Antibody variants against a putative plasmid stabilisation protein

The target was a putative plasmid stabilisation system protein from Acetobacteraceae. Its site combined an N-terminal strand, a neighbouring patch of sheet and a helical surface rich in basic residues. Structures and binding effects alike were computed predictions, not measurements.

Target sequence: MELIYEPAALRDLKGLPKADAKRIMEALRLVVDRYPQRQSFVTEMQGAPGYWRLRKGDWRAIYRQTGTTIEVIRIGKRGEIYE

Starting antibody Fv: VH: EVQLVESGGGLVQPGGSLRLSCAASGFTFSSSEMNWVRQAPGKGLEWVGEIDSKFNSYTTHYAESVKGRFTISRDDSKNSLYLQMNSLKTEDTAVYYCARIGLVYSIKKNEHYTEFPWGQGTTVTVSS VL: DIVMTQTPLSLSVTPGQPASISCKSSQSLVLDGWSTILNWVLQKPGQSPQRLIYEASKRFSGVPDRFSGSGSGTDFTLKISRVEAEDVGVYYCMQILGLLTFGQGTKLEIK

Here is the predicted structure of the unmutated complex.
């Protein structure tokens, strides 16, 4: 299982407070590390099969899951990223 | 496996126009940022521009040397990236590559490495 | 934009001797305080660029151990302990944390 960050997600991470960036990256690593166990802080997005939302406090990450790959697309505050 | 195939290069006179295409496969194109990179004869690698995925509203960015003359677009239904080049100058002569960039986290190694597959390139020659 | 500056732009080296290439970035390339995301690539004559070093200091599979990378933050070095004939080409540092940028390239030649 691999975790890939899109360049837009890297730019999003650089704009976050360091502590919050660490929390989100650790949560994403946990999703990959514990696969196929579903974590309580992730939800599959309605109307978009294979796309997931991760929640940590006010922060959200959008990722796509295909087989053995998790691709992080965007990271931002609730209501600030594409739905 | 990731494959990127550029096409549309050729010989064109200064002031002319040319449209390059890049056919992509082996990854989810619609969620990926795509880049154009060029290399003039005997010169270094130069980033030309990028287009974000629909998750960043297809936002584009361009190198200063091409702003106002080049336009990047994509068709997610065809897994295709395009570069429209207008008002071409002799300094635009180069091999043009499309590229996908990502940062991969390897759980096994606990490492981050850059993944940057490239095509084989297509040659654009701008001369009088 | 993150500007990448390489020195020297050209090297001429006797086979078996060491070589050293410097790369400086205009901004820190540290991600999350742990990883430094700096890559080195080599473009051999007539070929597409190939991967050498990731995470500033780690070799890609198949890269000989005479290649080593070091540095963190904004200052980086690529070293070749004993230059071989097949090492001829242009070496680039590159970063992806901002818009993609490359150093100017360092051309390595054999005397």
């Amino acid at each position: 299982m691999e975790l890939i960050y899109e360049p837009a997600a890297l730019r999003d991470l650089k704009g976050l407070p360091k502590a919050d960036a660490k929390r989100i990256m650790e949560a994403l690593r946990l999703v990959v590390d514990r696969y196929p166990q579903r974590q309580s802080f992730v939800t599959e997005m309605q109307g978009a099969p294979g796309y997931w939302r991760l929640r940590k406090g006010d922060w959200r990450a959008i990722y796509r899951q295909t087989g053995t790959t998790i691709e992080v697309i965007r990271i931002g505050k609730r209501g600030e990223i594409y739905e | 496996e990731v494959q990127l195939v550029e096409s549309g290069g050729g010989l064109v006179q200064p002031g002319g126009s040319l449209r390059l295409s890049c056919a992509a496969s082996g990854f989810t194109f619609s969620s990926s940022e795509m880049n154009w990179v060029r290399q003039a004869p005997g010169k270094g690698l130069e980033w030309v521009g990028e287009i974000d995925s629909k998750f960043n509203s297809y936002t584009t960015h361009y190198a200063e040397s091409v702003k106002g003359r080049f336009t990047i677009s994509r068709d997610d239904s065809k897994n295709s990236l395009y570069l429209q080049m207008n008002s071409l100058k002799t300094e635009d002569t180069a091999v043009y590559y499309c590229a996908r960039i990502g940062l991969v986290y390897s759980i096994k190694k606990n490492e981050h490495y850059t993944e940057f597959p490239w095509g084989q390139g297509t040659t654009v020659t701008v001369s009088s | 934009d993150i500007v990448m500056t390489q020195t020297p732009l050209s090297l001429s080296v006797t086979p078996g001797q060491p070589a050293s290439i410097s790369c400086k970035s205009s901004q820190s390339l540290v991600l999350d305080g742990w990883s430094t995301i700096l890559n080195w690539v080599l473009q051999k004559p007539g070929q597409s660029p190939q991967r050498l070093i990731y995470e500033a200091s780690k070799r890609f599979s198949g890269v000989p151990d005479r290649f080593s990378g070091s540095g963190s933050g904004t200052d980086f070095t690529l070293k070749i302990s004993r230059v071989e004939a097949e090492d001829v080409g242009v070496y680039y540092c590159m970063q992806i944390l901002g818009l993609l940028t490359f150093g100017q390239g360092t051309k390595l030649e054999i005397k």

Antibody residues are labelled HC or LC for heavy or light chain, and unlabelled residues are the target's. Numbering is sequential along each chain. The starting Fv was the first baseline.

The first variant combined HC Phe55Trp and HC Leu103Thr. The phenylalanine lay against Tyr51, Ile73 and Tyr82; the leucine touched Leu10 and paired backbones with Tyr5. The modelled interface deteriorated. Threonine kept both contacts, while tryptophan reached further but lost a backbone hydrogen bond to Arg74. Either the bulkier ring or threonine's smaller hydrophobic surface could have been responsible.

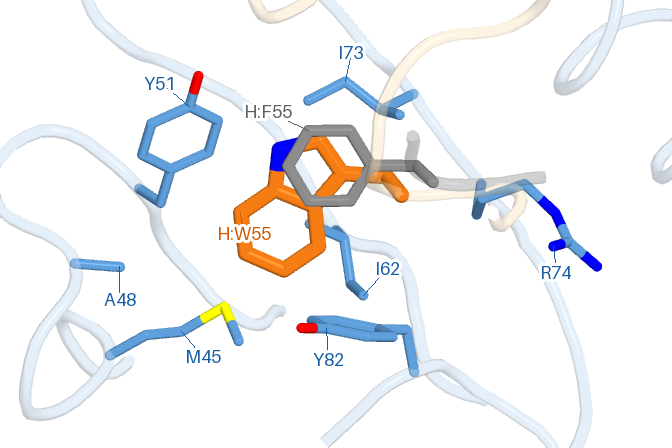
HC Phe55Trp near Tyr51, Ile73 and Tyr82, with the old side chain gray, the new orange and target residues blue. Each close-up shows one of several predicted models, with close polar atoms joined by dashes; the text counts only contacts that most of the models share.

Next, HC Phe55Asn replaced the same ring, while HC Thr28Ala removed a hydroxyl bonded to Arg64. The modelled interface deteriorated sharply. The antibody could not be placed reliably, so lost aromatic packing was only a plausible explanation.

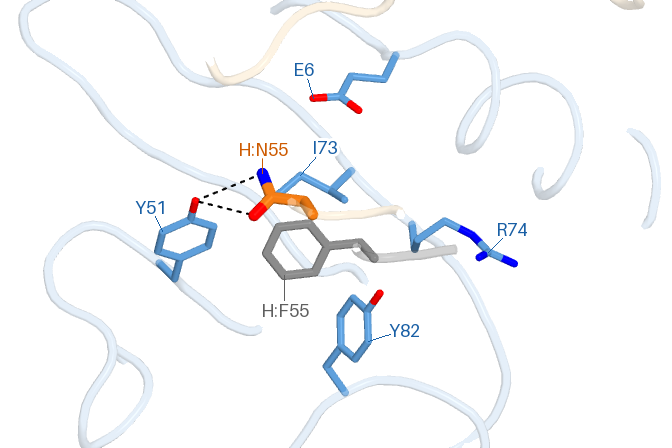
HC Phe55Asn with Tyr51, Ile73 and Tyr82.

HC Ile101Thr and HC Val104Gly changed residues resting on Pro7 and on Glu2 and Ile4, respectively. A large deterioration of the modelled interface followed. Both replacements only grazed the target, suggesting that its N-terminal segment needed nonpolar cover.

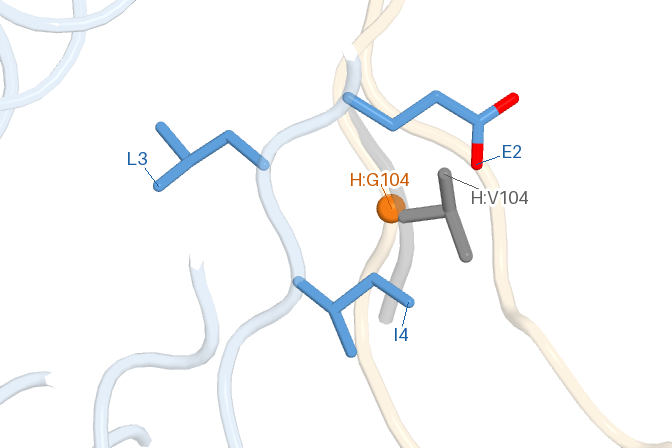
HC Val104Gly beside Glu2, Leu3 and Ile4.

HC Asn56Asp altered a hydrogen-bond partner of Arg74, and LC Asp32Ser a residue that touched Met25 and paired with Arg29. Together they made the modelled interface deteriorate. A salt bridge formed to Arg74, but apparently did not offset the bridge and packing lost on the helical surface.

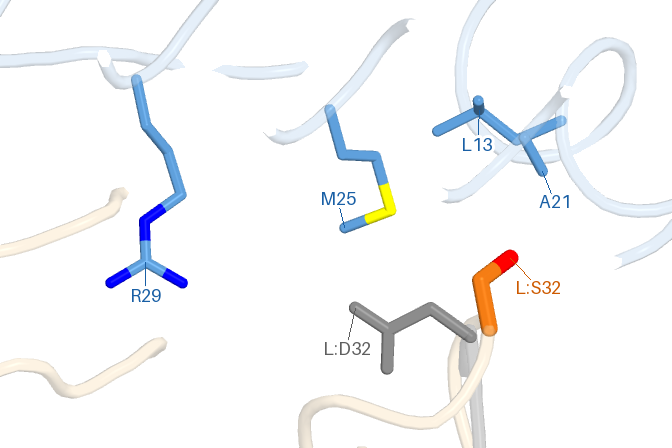
LC Asp32Ser near Met25 and Arg29.

HC Gly102Val added a side chain where glycine had only brushed Ile4 and Tyr5. The modelled interface improved greatly, and this became the baseline. Valine packed against Ile4, probably filling a gap, and its branched shape may also have favored the loop's strand conformation.

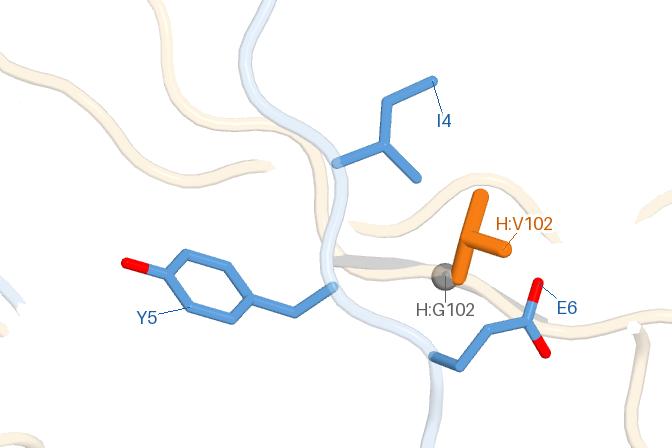
HC Gly102Val alongside Ile4, Tyr5 and Glu6.

With HC Asn56Tyr, which replaced the amide bonded to Arg74, the modelled interface was essentially unchanged. Tyrosine lay against Arg74 and hydrogen-bonded to Asp12 and the Ala8 backbone, perhaps merely trading one polar interaction for others.

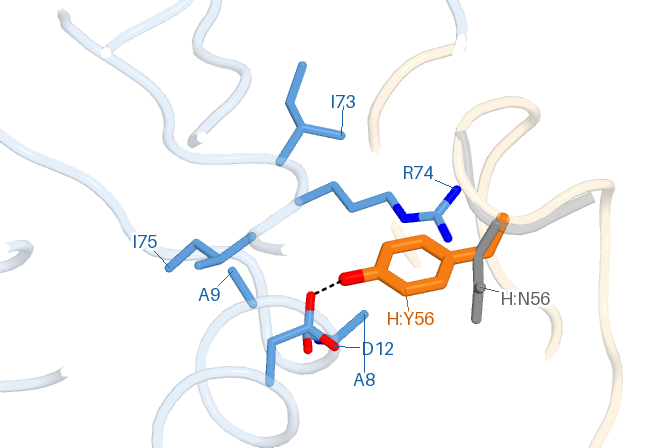
HC Asn56Tyr among Ala8, Asp12 and Arg74.

HC Ser30Met and LC Gly33Ile changed a serine that skimmed Tyr51 and a glycine without a lasting contact. The modelled interface held level. Methionine settled on Tyr51, possibly too peripherally to matter, and isoleucine found no partner.

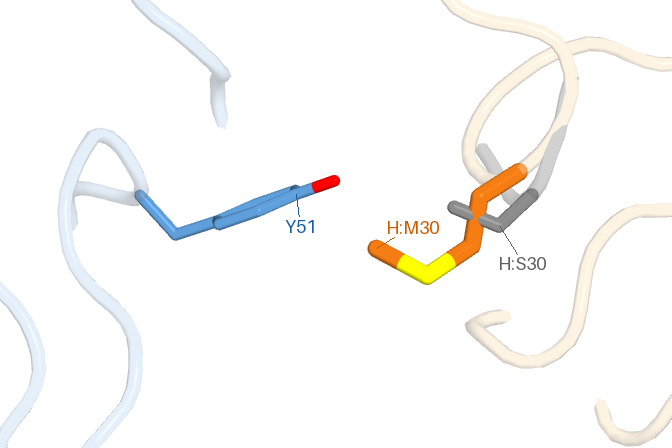
HC Ser30Met beside Tyr51.

HC Glu33Leu and LC Asp32Ala removed two carboxylates. The glutamate contacted Glu6 and Pro7 and bridged to Arg11; the aspartate now only skirted Lys18, Ala21, Lys22 and Met25. The modelled interface improved, and both substitutions entered the baseline. Leucine kept the Glu6 and Pro7 contacts, HC Glu50 took over Arg11, and alanine fitted against Ala21 and Lys22. Burying less charge may have helped at either position.

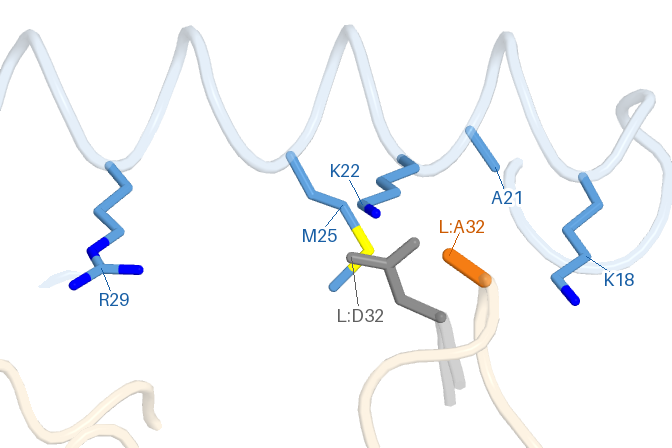
LC Asp32Ala with Ala21, Lys22 and Met25.

HC Arg100Met replaced the salt-bridge partner of Glu6 and Glu71, alongside LC Gly98Tyr at a glycine grazing Arg11. Here the modelled interface deteriorated. Tyrosine reached Lys14, but methionine made no stable contact, so the lost charge pairing seemed the likelier cause.

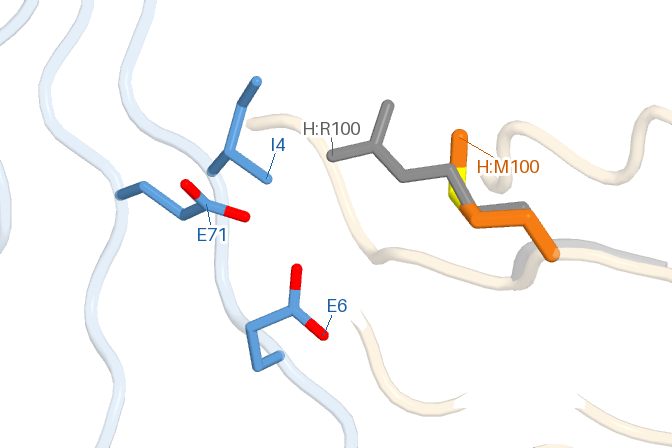
HC Arg100Met near Glu6 and Glu71.

HC Ser31Pro changed a serine touching Arg64 and bonded to Glu71, and LC Leu99Ile a leucine just reaching Arg11. The modelled interface fared about the same. Proline's packing on Arg64 and Glu71 perhaps compensated for the lost bond; isoleucine stayed marginal.

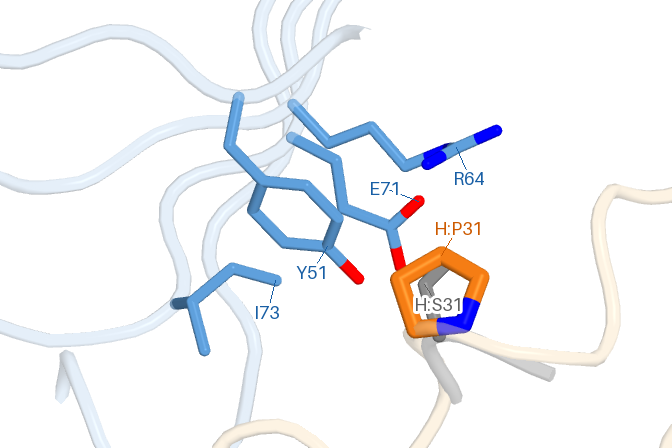
HC Ser31Pro beside Arg64 and Glu71.

HC Ser30Asp and LC Ser28Glu put acids where serines had bonded to Arg64 and brushed Lys14, respectively. Little changed in the modelled interface. Glutamate stayed at the fringe, and aspartate's new salt bridge to Arg64 may have only repaid its desolvation.

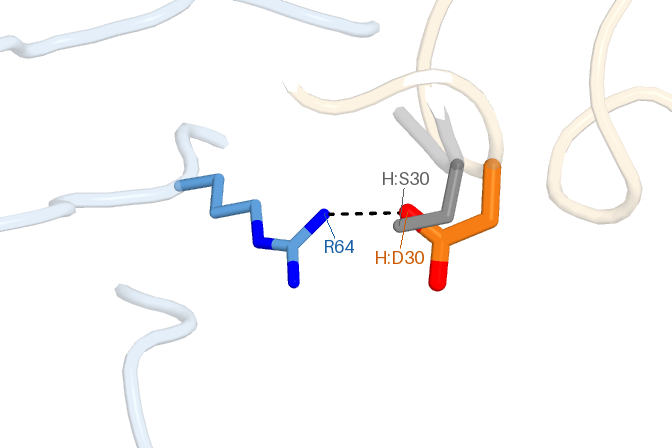
HC Ser30Asp with Arg64.

HC Asn56Asp returned with HC Ile107Lys, at residues resting on Arg74 and Val32, respectively. The modelled interface neither improved nor deteriorated appreciably. Aspartate again bridged to Arg74 and lysine moved to Asp33, apparently an even exchange for the former packing.

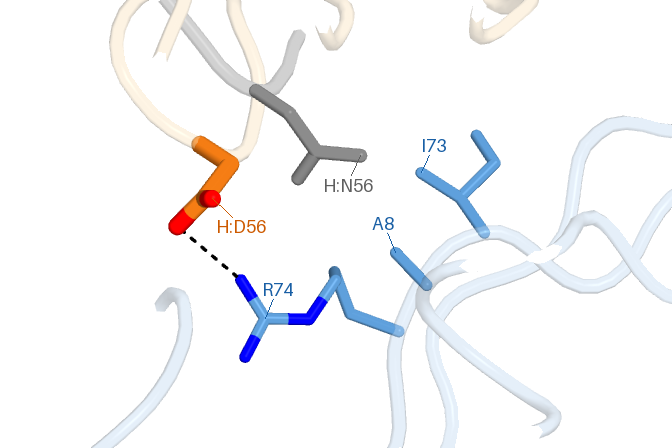
HC Asn56Asp near Ala8, Ile73 and Arg74.

LC Trp34Asp removed an indole lying across Lys22 and Met25. The modelled interface remained comparable. Aspartate scarcely reached Lys22, which suggested that the large ring had contributed little overall.

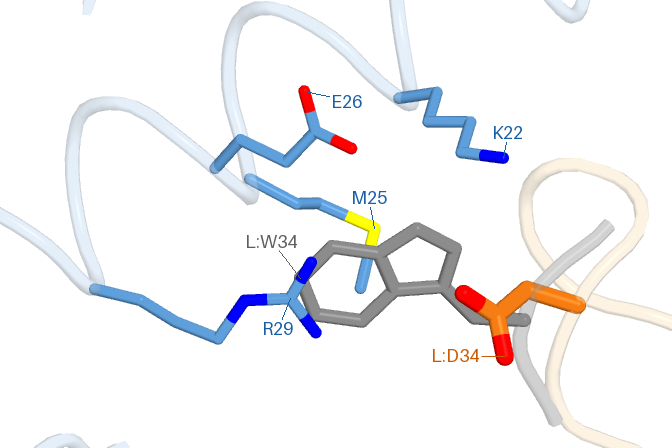
LC Trp34Asp with Lys22, Met25 and Arg29.

HC His112Tyr changed a ring touching Met25, and LC Ser35Leu a serine with no persistent contact. This pair improved the modelled interface and was carried forward. Tyrosine covered Met25 and Arg29 and hydrogen-bonded to the latter, replacing bonds from HC Tyr105 and HC Asn110. Leucine only grazed Met25, making tyrosine the likelier contributor, though neither was tested alone.

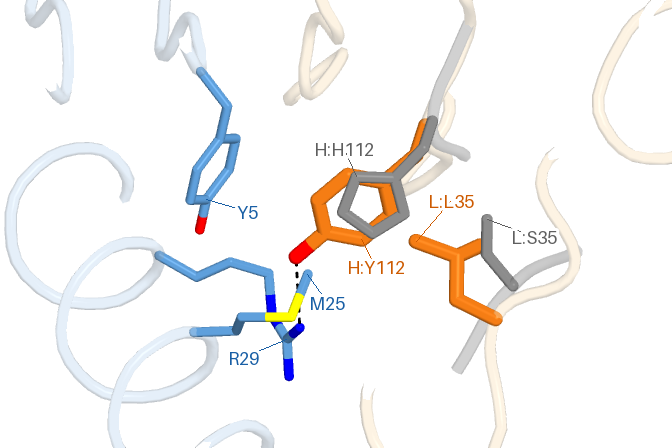
HC His112Tyr and LC Ser35Leu near Tyr5, Met25 and Arg29.

HC Leu103Ile came with LC Ala32Asp; the leucine sat on Tyr5 and Leu10, the alanine on Ala21 and Lys22. The modelled interface deteriorated. Isoleucine kept the same partners, while aspartate touched Met25 and bonded to the Lys22 backbone. The cost could have come from altered branching or from burying the restored charge.

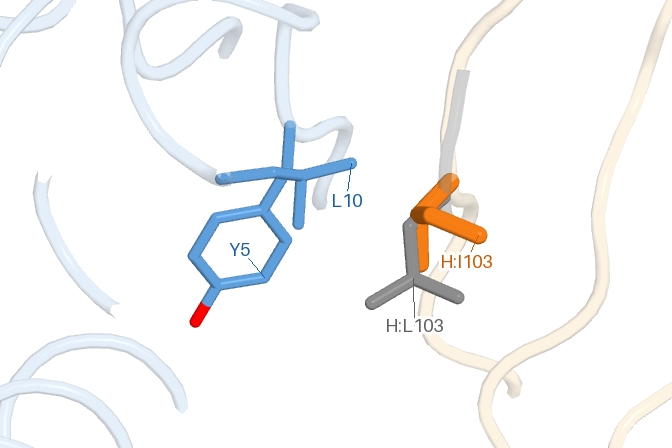
HC Leu103Ile beside Tyr5 and Leu10.

HC Ser30Thr and HC Asp52Arg replaced a serine bonded to Arg64 and an aspartate lightly touching Ala8. The modelled interface held steady. Threonine preserved the bond, and arginine's packing on Ala8 was perhaps cancelled by repulsion from Arg11 and Arg74.

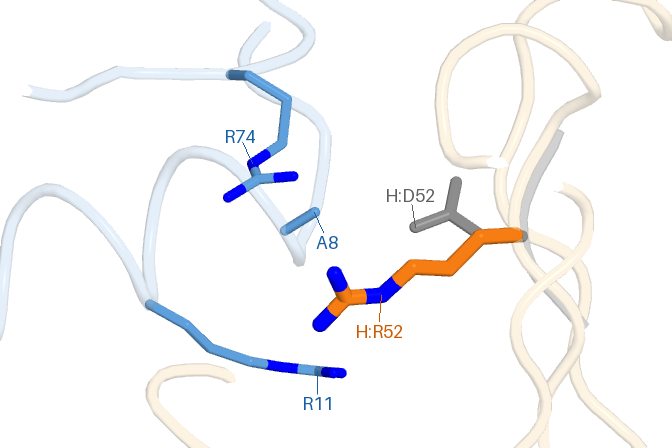
HC Asp52Arg among Ala8, Arg11 and Arg74.

HC Ile107Lys, at a residue now contacting Met1 and Val32, was paired with LC Leu38Phe, which lay outside the contacts. No clear change in the modelled interface resulted. Lysine bonded to the Asp33 backbone, plausibly offsetting lost packing, and phenylalanine stayed uninvolved.

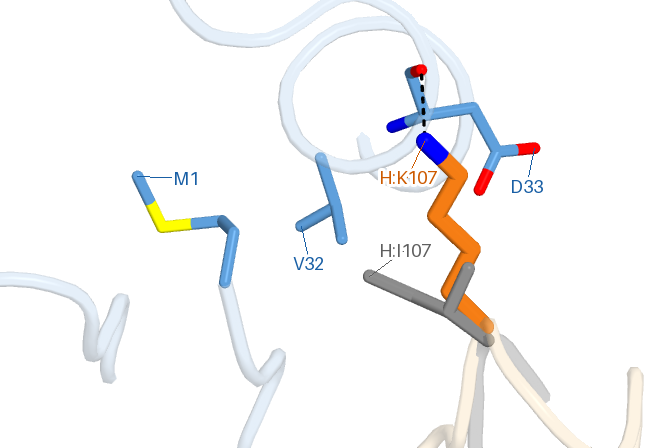
HC Ile107Lys with Met1, Val32 and Asp33.

LC Trp34Phe shrank the ring resting on Lys22 and left the modelled interface much as it was. Phenylalanine touched Lys22 and Met25, while HC Tyr112 lost its bond to Arg29. As with aspartate, the position appeared permissive.

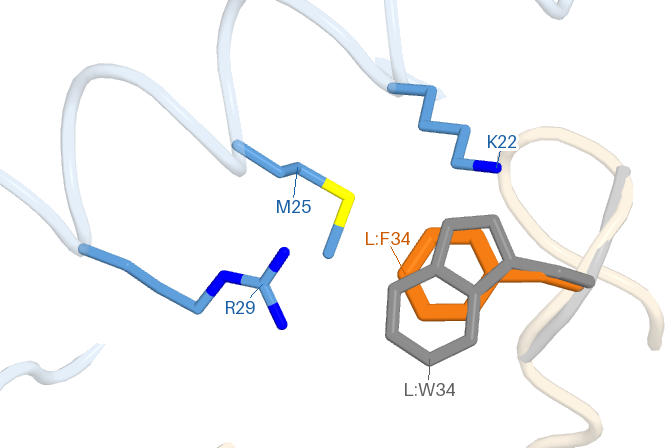
LC Trp34Phe near Lys22, Met25 and Arg29.

The best design carried HC Glu33Leu, HC Gly102Val, HC His112Tyr, LC Asp32Ala and LC Ser35Leu. Its interface was confidently modelled and greatly improved over the start.

Final sequence: VH: EVQLVESGGGLVQPGGSLRLSCAASGFTFSSSLMNWVRQAPGKGLEWVGEIDSKFNSYTTHYAESVKGRFTISRDDSKNSLYLQMNSLKTEDTAVYYCARIVLVYSIKKNEYYTEFPWGQGTTVTVSS VL: DIVMTQTPLSLSVTPGQPASISCKSSQSLVLAGWLTILNWVLQKPGQSPQRLIYEASKRFSGVPDRFSGSGSGTDFTLKISRVEAEDVGVYYCMQILGLLTFGQGTKLEIK

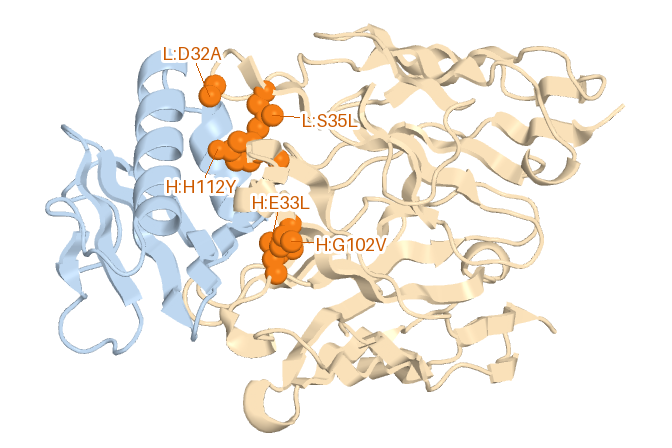
The final complex, with the target pale blue, the antibody pale orange and substituted side chains as orange spheres.

Overall, the predictions favored a heavy-chain CDR3 running along the target's N-terminal strand, with HC Leu103 and HC Tyr105 pairing backbones with Tyr5 and Leu3. Nonpolar side chains suited this stretch, most clearly HC Val102 against Ile4. Paired substitutions gave less direct support to HC Phe55 in the Tyr51 and Ile73 patch, HC Arg100 between Glu6 and Glu71, HC Tyr112 over Met25 and Arg29, and uncharged HC Leu33 and LC Ala32 against the helices.

The models disfavored variants that stripped hydrophobic cover from the strand, replaced HC Phe55 or HC Leu103, or removed the charge of HC Arg100. HC positions 30, 56 and 107 and LC position 34 tolerated varied chemistry, and extra salt bridges to Arg64 or Arg74 brought no predicted gain in binding.